# Designing a minibinder against TrmO

The target is tRNA (N6-threonylcarbamoyladenosine(37)-N6)-methyltransferase TrmO from an unclassified Candidatus Bathyarchaeota archaeon, possibly just one domain of it.

Target sequence: MRGEVCFIGKVTRVEEDLSTIEVLPEYRDGLYRLSEHKHIVVLYWFHLRDDKKHRGTLQVVPRRHGETELRGVFASHSPSRPNPIGLTEVELLSVEGCTLTVRGLDALVDSPIVDIKPVSKGEDR

The 87-residue starting binder: RRFVRRLLRRLRSPAARARALERLQREFRRAFDRAIARIEREGPSAEAERELREIRREVRAVGAAFQAAGPNVEPLEELHYEIYEEL

Predicted starting complex, target first:
Amino acid sequence: MRGEVCFIGKVTRVEEDLSTIEVLPEYRDGLYRLSEHKHIVVLYWFHLRDDKKHRGTLQVVPRRHGETELRGVFASHSPSRPNPIGLTEVELLSVEGCTLTVRGLDALVDSPIVDIKPVSKGEDR
Amino acid sequence: RRFVRRLLRRLRSPAARARALERLQREFRRAFDRAIARIEREGPSAEAERELREIRREVRAVGAAFQAAGPNVEPLEELHYEIYEEL
């Protein structure tokens, strides 16, 4: 069972806690009114773990939880996982055309962007 | 942070930049190993988690700066994901 994911943009610049996301022009209309949200969720791709070995990983031992604590990848934040998707809530500082400036993103420069969603009003965080 | 920008201004050759990057990579790797050894010895803590996040942030920033200057940053990118896995 398979779906298809189309990358909508890329992290193009990283400077301390600030990052620049460039959204592909064909998705520009999807950014309409995004700037109304102070916080957004960025879904990005761990492109350096997008290979057969790492995508076949289903269990990990994060040493932060102890030497013998085996965890399923879905109970962890490991970038080695069937779909190497990262998820980070960030502060949206600006949207200018297809260019987003955000604070708090942990994606490497050149990481593809999978999707962007606003943070729900229940908590504007 | 001004450290990397200042270093890149002084280093004009690709070879000198590559050597500087290799030194930084070793320093970051040692910092990571010390943080992990502490966790393995003393157990997890908020301080250890903060330290790993700081190393990850610096590795990310240094990698981006050197990538724009030309050197191969793959070892820093790998270390970033190793730290990510530990958090």

The target's site spans strands and loops, with nonpolar residues such as Phe46, Leu48 and Leu108 alongside charged ones such as Arg49, Arg63, Asp106 and Asp110. Every structure and binding effect here, however plausible, is computed rather than measured.

## 1. L11P + R60E

How does the L11P + R60E mutant compare with the starting design in affinity?

Result: It is predicted to fall far short, with no reliable placement. The binder's Arg60, in helix 3, normally hydrogen-bonds to the target's Ser19 and the backbone of Leu105 and Ala107. Glutamate cannot donate those bonds, though proline at binder loop position 11, outside the interface, could also disturb the fold.

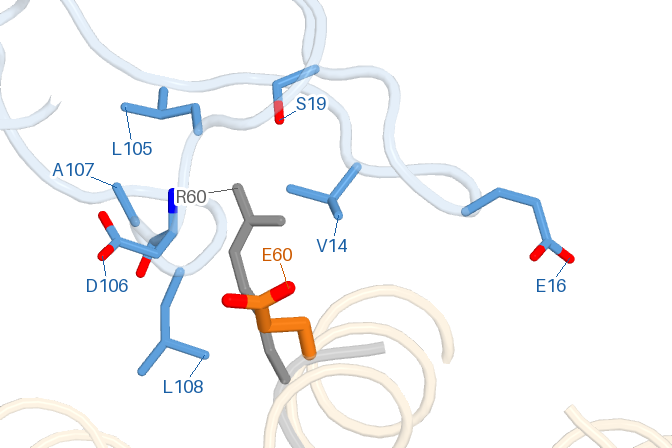
R60E near the target's Ser19, Leu105 and Ala107, with the old side chain gray, the new one orange and target residues blue. The close-ups each come from a single predicted structure, whose polar contacts are dashed; the text follows the consensus of the predictions, so the two can differ.

## 2. Y81H + E86Q

Does the Y81H + E86Q mutant hold the target as well as the starting design?

Result: No, its predicted hold is far weaker, and its position uncertain. In binder helix 4, Tyr81 lies against the target's Phe46, Leu48, Arg49, Pro79 and Leu108, while Glu86 pairs with the target's Arg63. Either the smaller, more polar ring or the lost charge could be responsible.

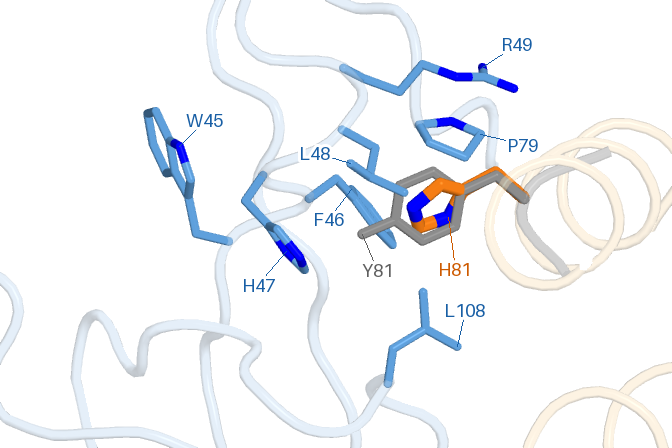
Y81H among the target's Phe46, Leu48, Pro79 and Leu108.

## 3. R60E + Q67E

Is R60E + Q67E worth pursuing for binding?

Result: No, predicted binding is far worse, with no dependable arrangement. Binder helix 3 originally offers Arg60 to the target's Asp106 and Gln67 to its Asp110. Glutamates probably repel these acids, although neither substitution is tested alone.

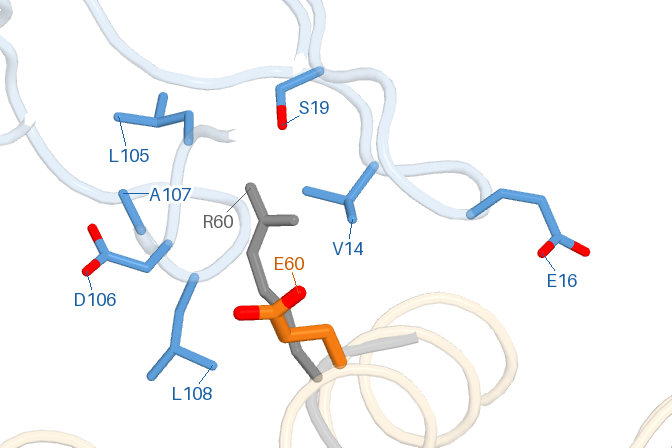
R60E beside the target's Ser19 and Asp106.

## 4. Y81N + E85Y

What is the verdict on Y81N + E85Y: tighter, looser or the same?

Result: Far looser in the prediction, which finds no trustworthy fit. Asparagine cannot cover the nonpolar surface under the binder's Tyr81, and tyrosine cannot replace binder Glu85's salt bridge to the target's Arg49. This pair alone cannot separate those losses.

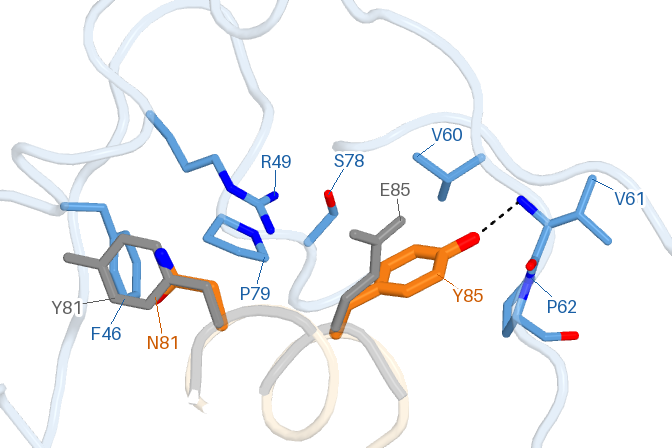
E85Y and Y81N near the target's Phe46, Arg49 and Pro79.

## 5. A64W + Y81K

How does A64W + Y81K compare with the best design so far?

Result: Expected affinity is far lower, and the placement unresolved. The binder's Ala64, in helix 3, nestles against the target's Val14 and Val109, where tryptophan may not fit. Lysine at binder position 81 also brings positive charge toward the target's Arg49.

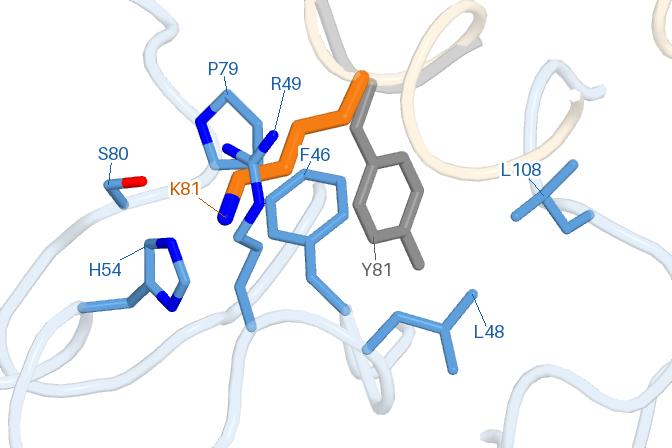
Y81K, laid onto the earlier design's pose, near the target's Phe46, Leu48 and Arg49.

## 6. H80D + Y81S

Does the H80D + Y81S mutant keep its grip?

Result: No, the modelled grip is far weaker, with no convincing complex. The binder's His80 touches the target's Leu108 and hydrogen-bonds to the backbone of Asp106. Aspartate would put acid beside acid, while serine removes the neighboring binder ring; both plausibly hurt.

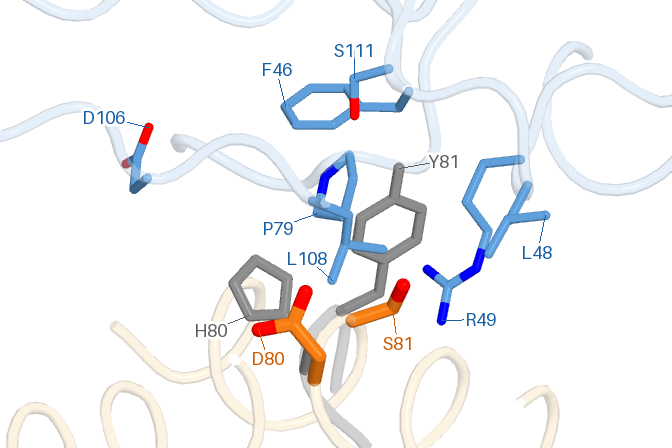
Y81S and H80D, laid onto the earlier design's pose, near the target's Phe46, Asp106 and Leu108.

## 7. A61L + E78D

Does A61L + E78D merit pursuing?

Result: Not for binding, which is predicted to be about unchanged. In binder helix 3, Ala61 only grazes the target's Val14, whereas leucine reaches Val14, Glu15 and Glu16. The binder's shorter Asp78 keeps the salt bridge to the target's Arg49. The added contact brings no evident net gain.

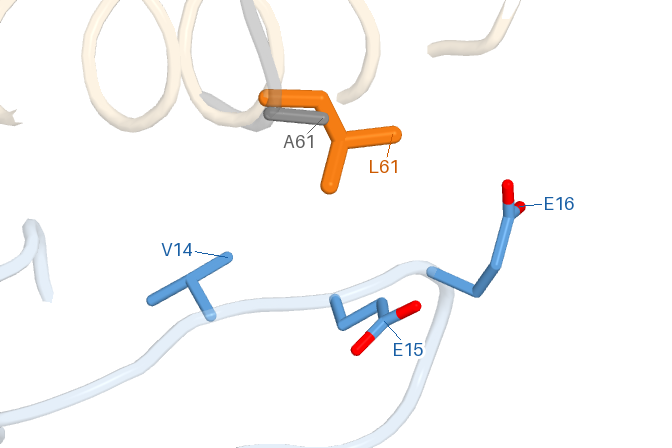
A61L beside the target's Val14, Glu15 and Glu16.

## 8. R1M + Y84R

Is R1M + Y84R tighter, looser or the same?

Result: About the same, as computed. Like the tyrosine in binder helix 4, Arg84 contacts the target's Phe46 and Pro79 and hydrogen-bonds to Tyr44. It also forms a salt bridge with the target's Asp106, so a long hydrogen-bond donor apparently substitutes for the ring. Binder Met1 touches the target's Glu16 less than arginine does.

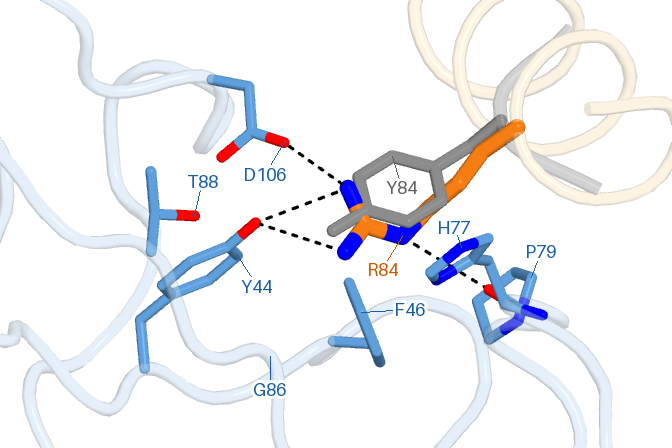
Y84R among the target's Tyr44, Phe46, Pro79 and Asp106.

## 9. Y81W

How does Y81W measure up in affinity?

Result: It is predicted to fall short of the best design so far. Tryptophan retains the target's Phe46, Pro79 and Leu108 but loses Leu48 and Arg49, and binder Tyr84 loses its bond to the target's Tyr44. This isolated substitution suggests that shape matters here as well as aromatic character.

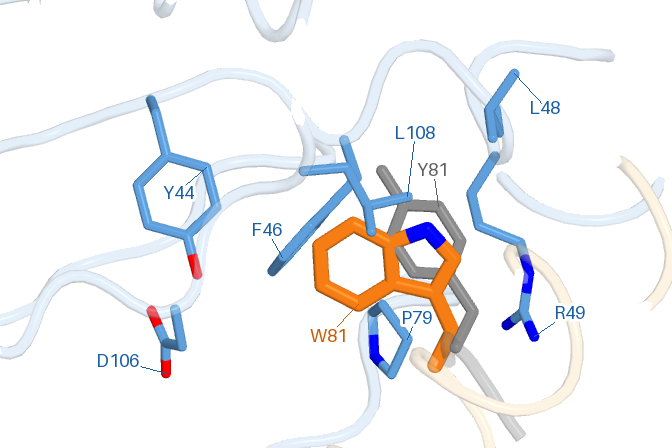
Y81W among the target's Phe46, Leu48, Arg49 and Leu108.

## 10. E85N + L87G

Does the E85N + L87G mutant hold on as well?

Result: No, it is expected to hold less well. Binder position 85 trades its salt bridge with the target's Arg49 for a hydrogen bond to Ser78. The binder's terminal residue loses its backbone bond to the target's Arg64, perhaps because glycine loosens the tail. Either substitution could contribute.

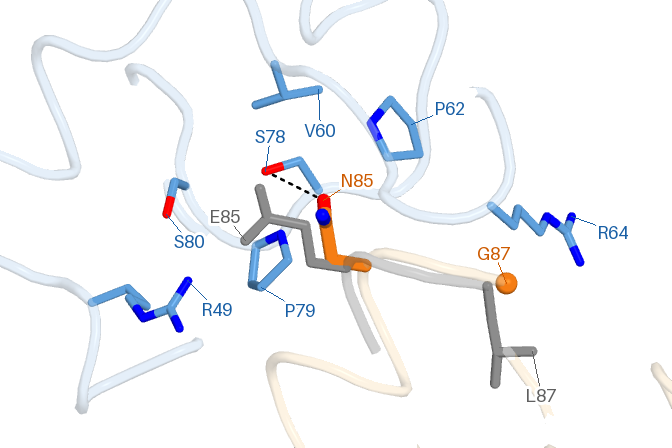
E85N and L87G near the target's Arg49, Arg64 and Ser78.

## 11. Y81V + Y84V

Is Y81V + Y84V worth taking further?

Result: No, computed binding is far worse, with no credible docking. Both binder tyrosines rest on the target's Phe46 and Pro79. Valine is nonpolar but probably too short to replace them, and its side chain forms no hydrogen bonds.

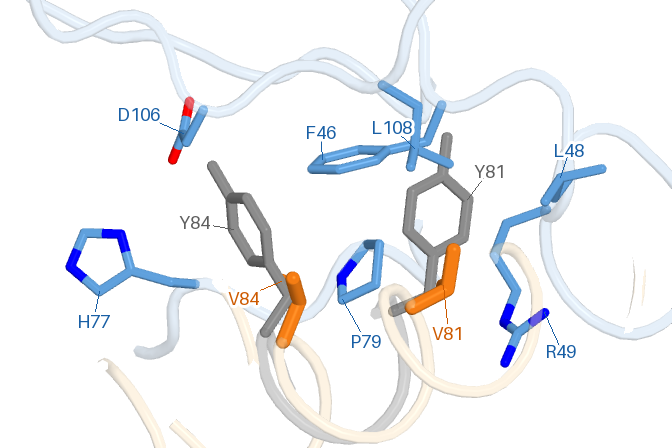
Y81V and Y84V near the target's Phe46, Pro79 and Asp106.

## 12. E85Y

What is the verdict on E85Y alone?

Result: Predicted binding is about the same. Tyrosine gives up the target's Arg49 but settles against Val60, Val61, Pro62 and Ser78, bonding to Val61's backbone. This tolerance points to Y81N as the likely problem in mutant 4.

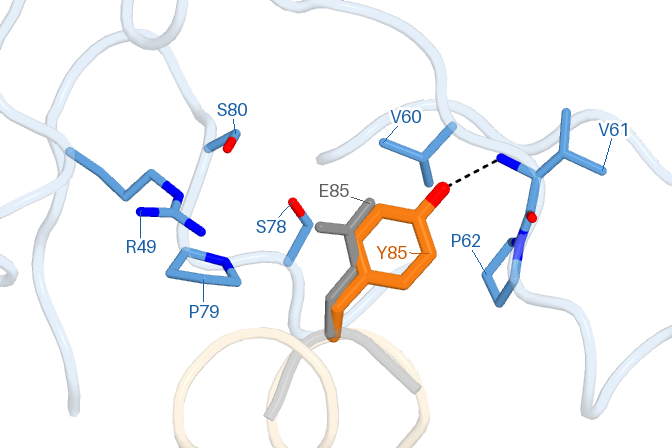
E85Y beside the target's Val60, Val61, Pro62 and Ser78.

## 13. E82D + E85A

How does E82D + E85A compare with the best design so far?

Result: The two match closely in predicted affinity. In binder helix 4, Ala85 drops the salt bridge to the target's Arg49, while Asp82 makes one where Glu82 hardly reached. The exchange may balance out, or this bridge may matter little.

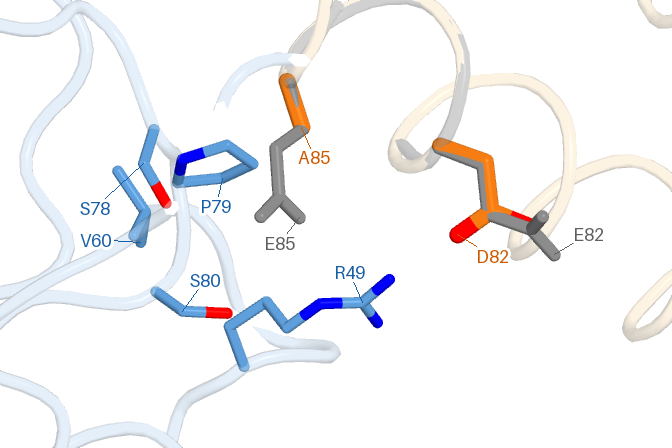
E85A and E82D near the target's Arg49 and Ser78.

## 14. E40R

Does the E40R mutant hold the target as well as before?

Result: Yes, and it is predicted to hold better, becoming the best design so far. In binder helix 2, Arg40 replaces a salt bridge to the target's Arg63 with a hydrogen bond to that residue's backbone, and touches Arg64. Binder Asp33 now pairs with the target's Arg63. These gains apparently outweigh the nearby like charges and the salt bridges lost by binder Glu85 and Glu86.

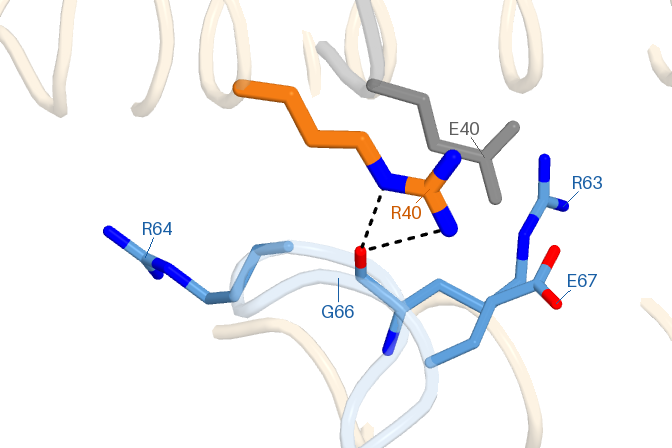
E40R beside the target's Arg63, Arg64 and Gly66.

## 15. E78R

Is adding E78R worthwhile?

Result: Not for binding, which the prediction leaves essentially unchanged. Binder Glu78 pairs with the target's Arg49, whereas arginine finds no lasting partner. That salt bridge seems dispensable, and only E40R carries forward.

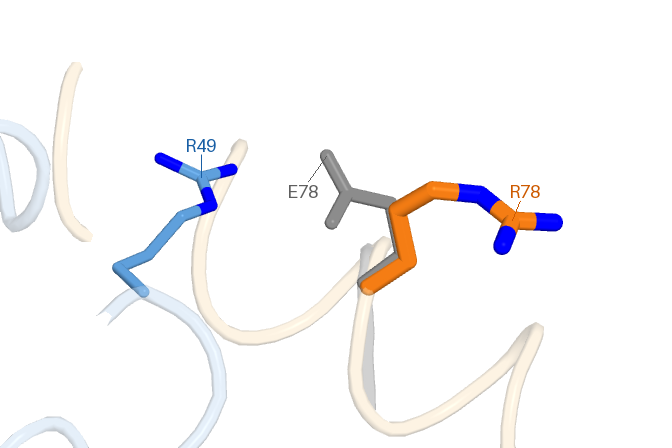
E78R near the target's Arg49.

## 16. R1M + Q67K

Does R1M + Q67K bind more tightly, more loosely or the same?

Result: More tightly, by prediction, so both substitutions join E40R. Binder Lys67 turns a hydrogen bond with the target's Asp110 into a salt bridge, and binder Met1 rests more fully against the target's Glu16. The charge pairing is a plausible cause, but neither substitution is isolated.

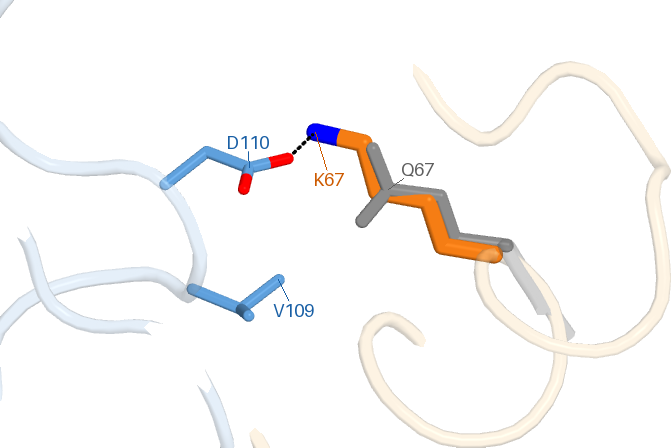
Q67K beside the target's Val109 and Asp110.

## 17. R40E + K67Q

How does R40E + K67Q compare with the best design so far?

Result: It falls far short in predicted affinity. Binder Glu40 regains its salt bridge to the target's Arg63 but loses the backbone bond and a contact with Gly66. Binder Gln67 returns to a simple hydrogen bond with the target's Asp110. Since Met1 remains in the binder, methionine alone evidently cannot sustain the gains.

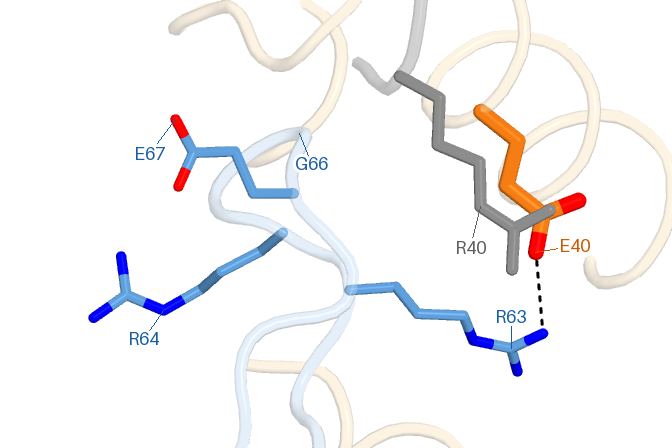
R40E near the target's Arg63 and Gly66.

## 18. A65E + E74R

Does the A65E + E74R mutant keep its hold?

Result: Yes, about equally well as modelled, so it is not adopted. Position 65 in binder helix 3 stays clear of the target. Arg74 in binder helix 4 newly reaches the target's Leu48, with no evident net benefit.

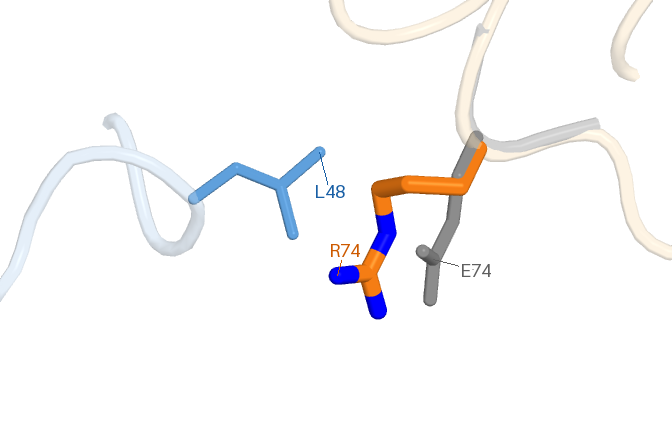
E74R beside the target's Leu48.

## 19. E54R + A61G

Is E54R + A61G worth pursuing?

Result: Not for binding, which is expected to stay about the same. In binder helix 3, position 54 has no persistent target contact with either charge, and Gly61 merely brushes the target's Val14, as alanine does. Both positions appear peripheral.

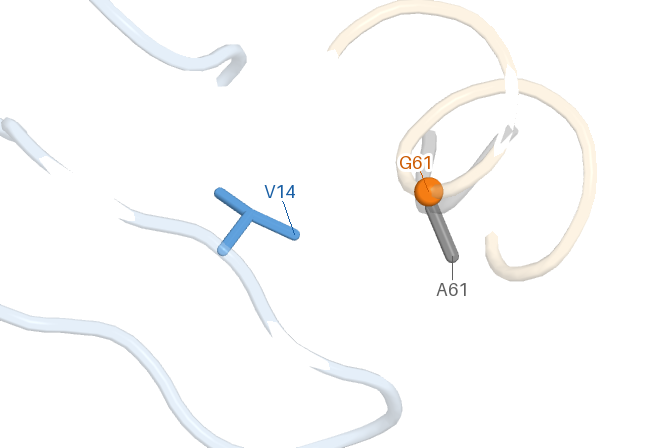
A61G near the target's Val14.

## What this target wants

The best design overall is mutant 16, carrying R1M + E40R + Q67K. It has a confidently modelled interface and is predicted to bind far better than the start.

Final sequence: MRFVRRLLRRLRSPAARARALERLQREFRRAFDRAIARIRREGPSAEAERELREIRREVRAVGAAFKAAGPNVEPLEELHYEIYEEL

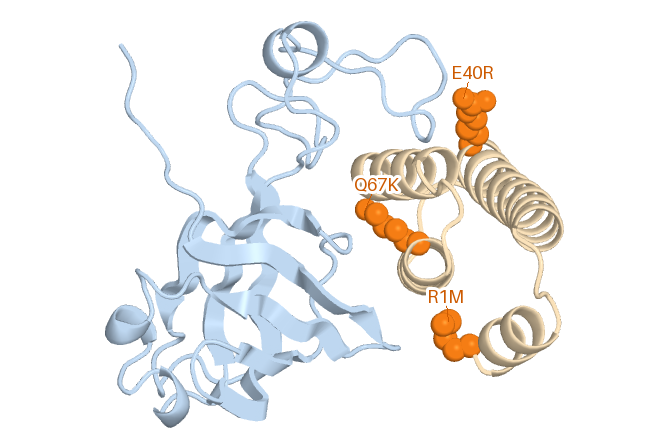
The final complex, with the target pale blue, the binder pale orange and side chains that differ from the start as orange spheres.

The predictions favor tyrosine at binder position 81, against the target's Phe46, Leu48, Pro79 and Leu108. Every mutant replacing it fares worse, though only tryptophan is tested alone. Binder position 84 appears to need a long side chain that can hydrogen-bond to the target's Tyr44, either tyrosine or arginine.

They also favor binder Arg40 reaching the backbone of the target's Arg63 and, on evidence from paired substitutions, binder Arg60 near the target's Asp106 and binder Lys67 opposite Asp110. The binder's His80, small Ala64 and terminal Leu87 seem worth keeping, while its positions 54, 61, 65, 74, 78, 82 and 85 look tolerant.

The modelled outcomes argue against acids facing the target's Asp106 and Asp110, against shrinking the binder's helix 4 tyrosines, and against assuming that an extra contact or salt bridge must strengthen binding.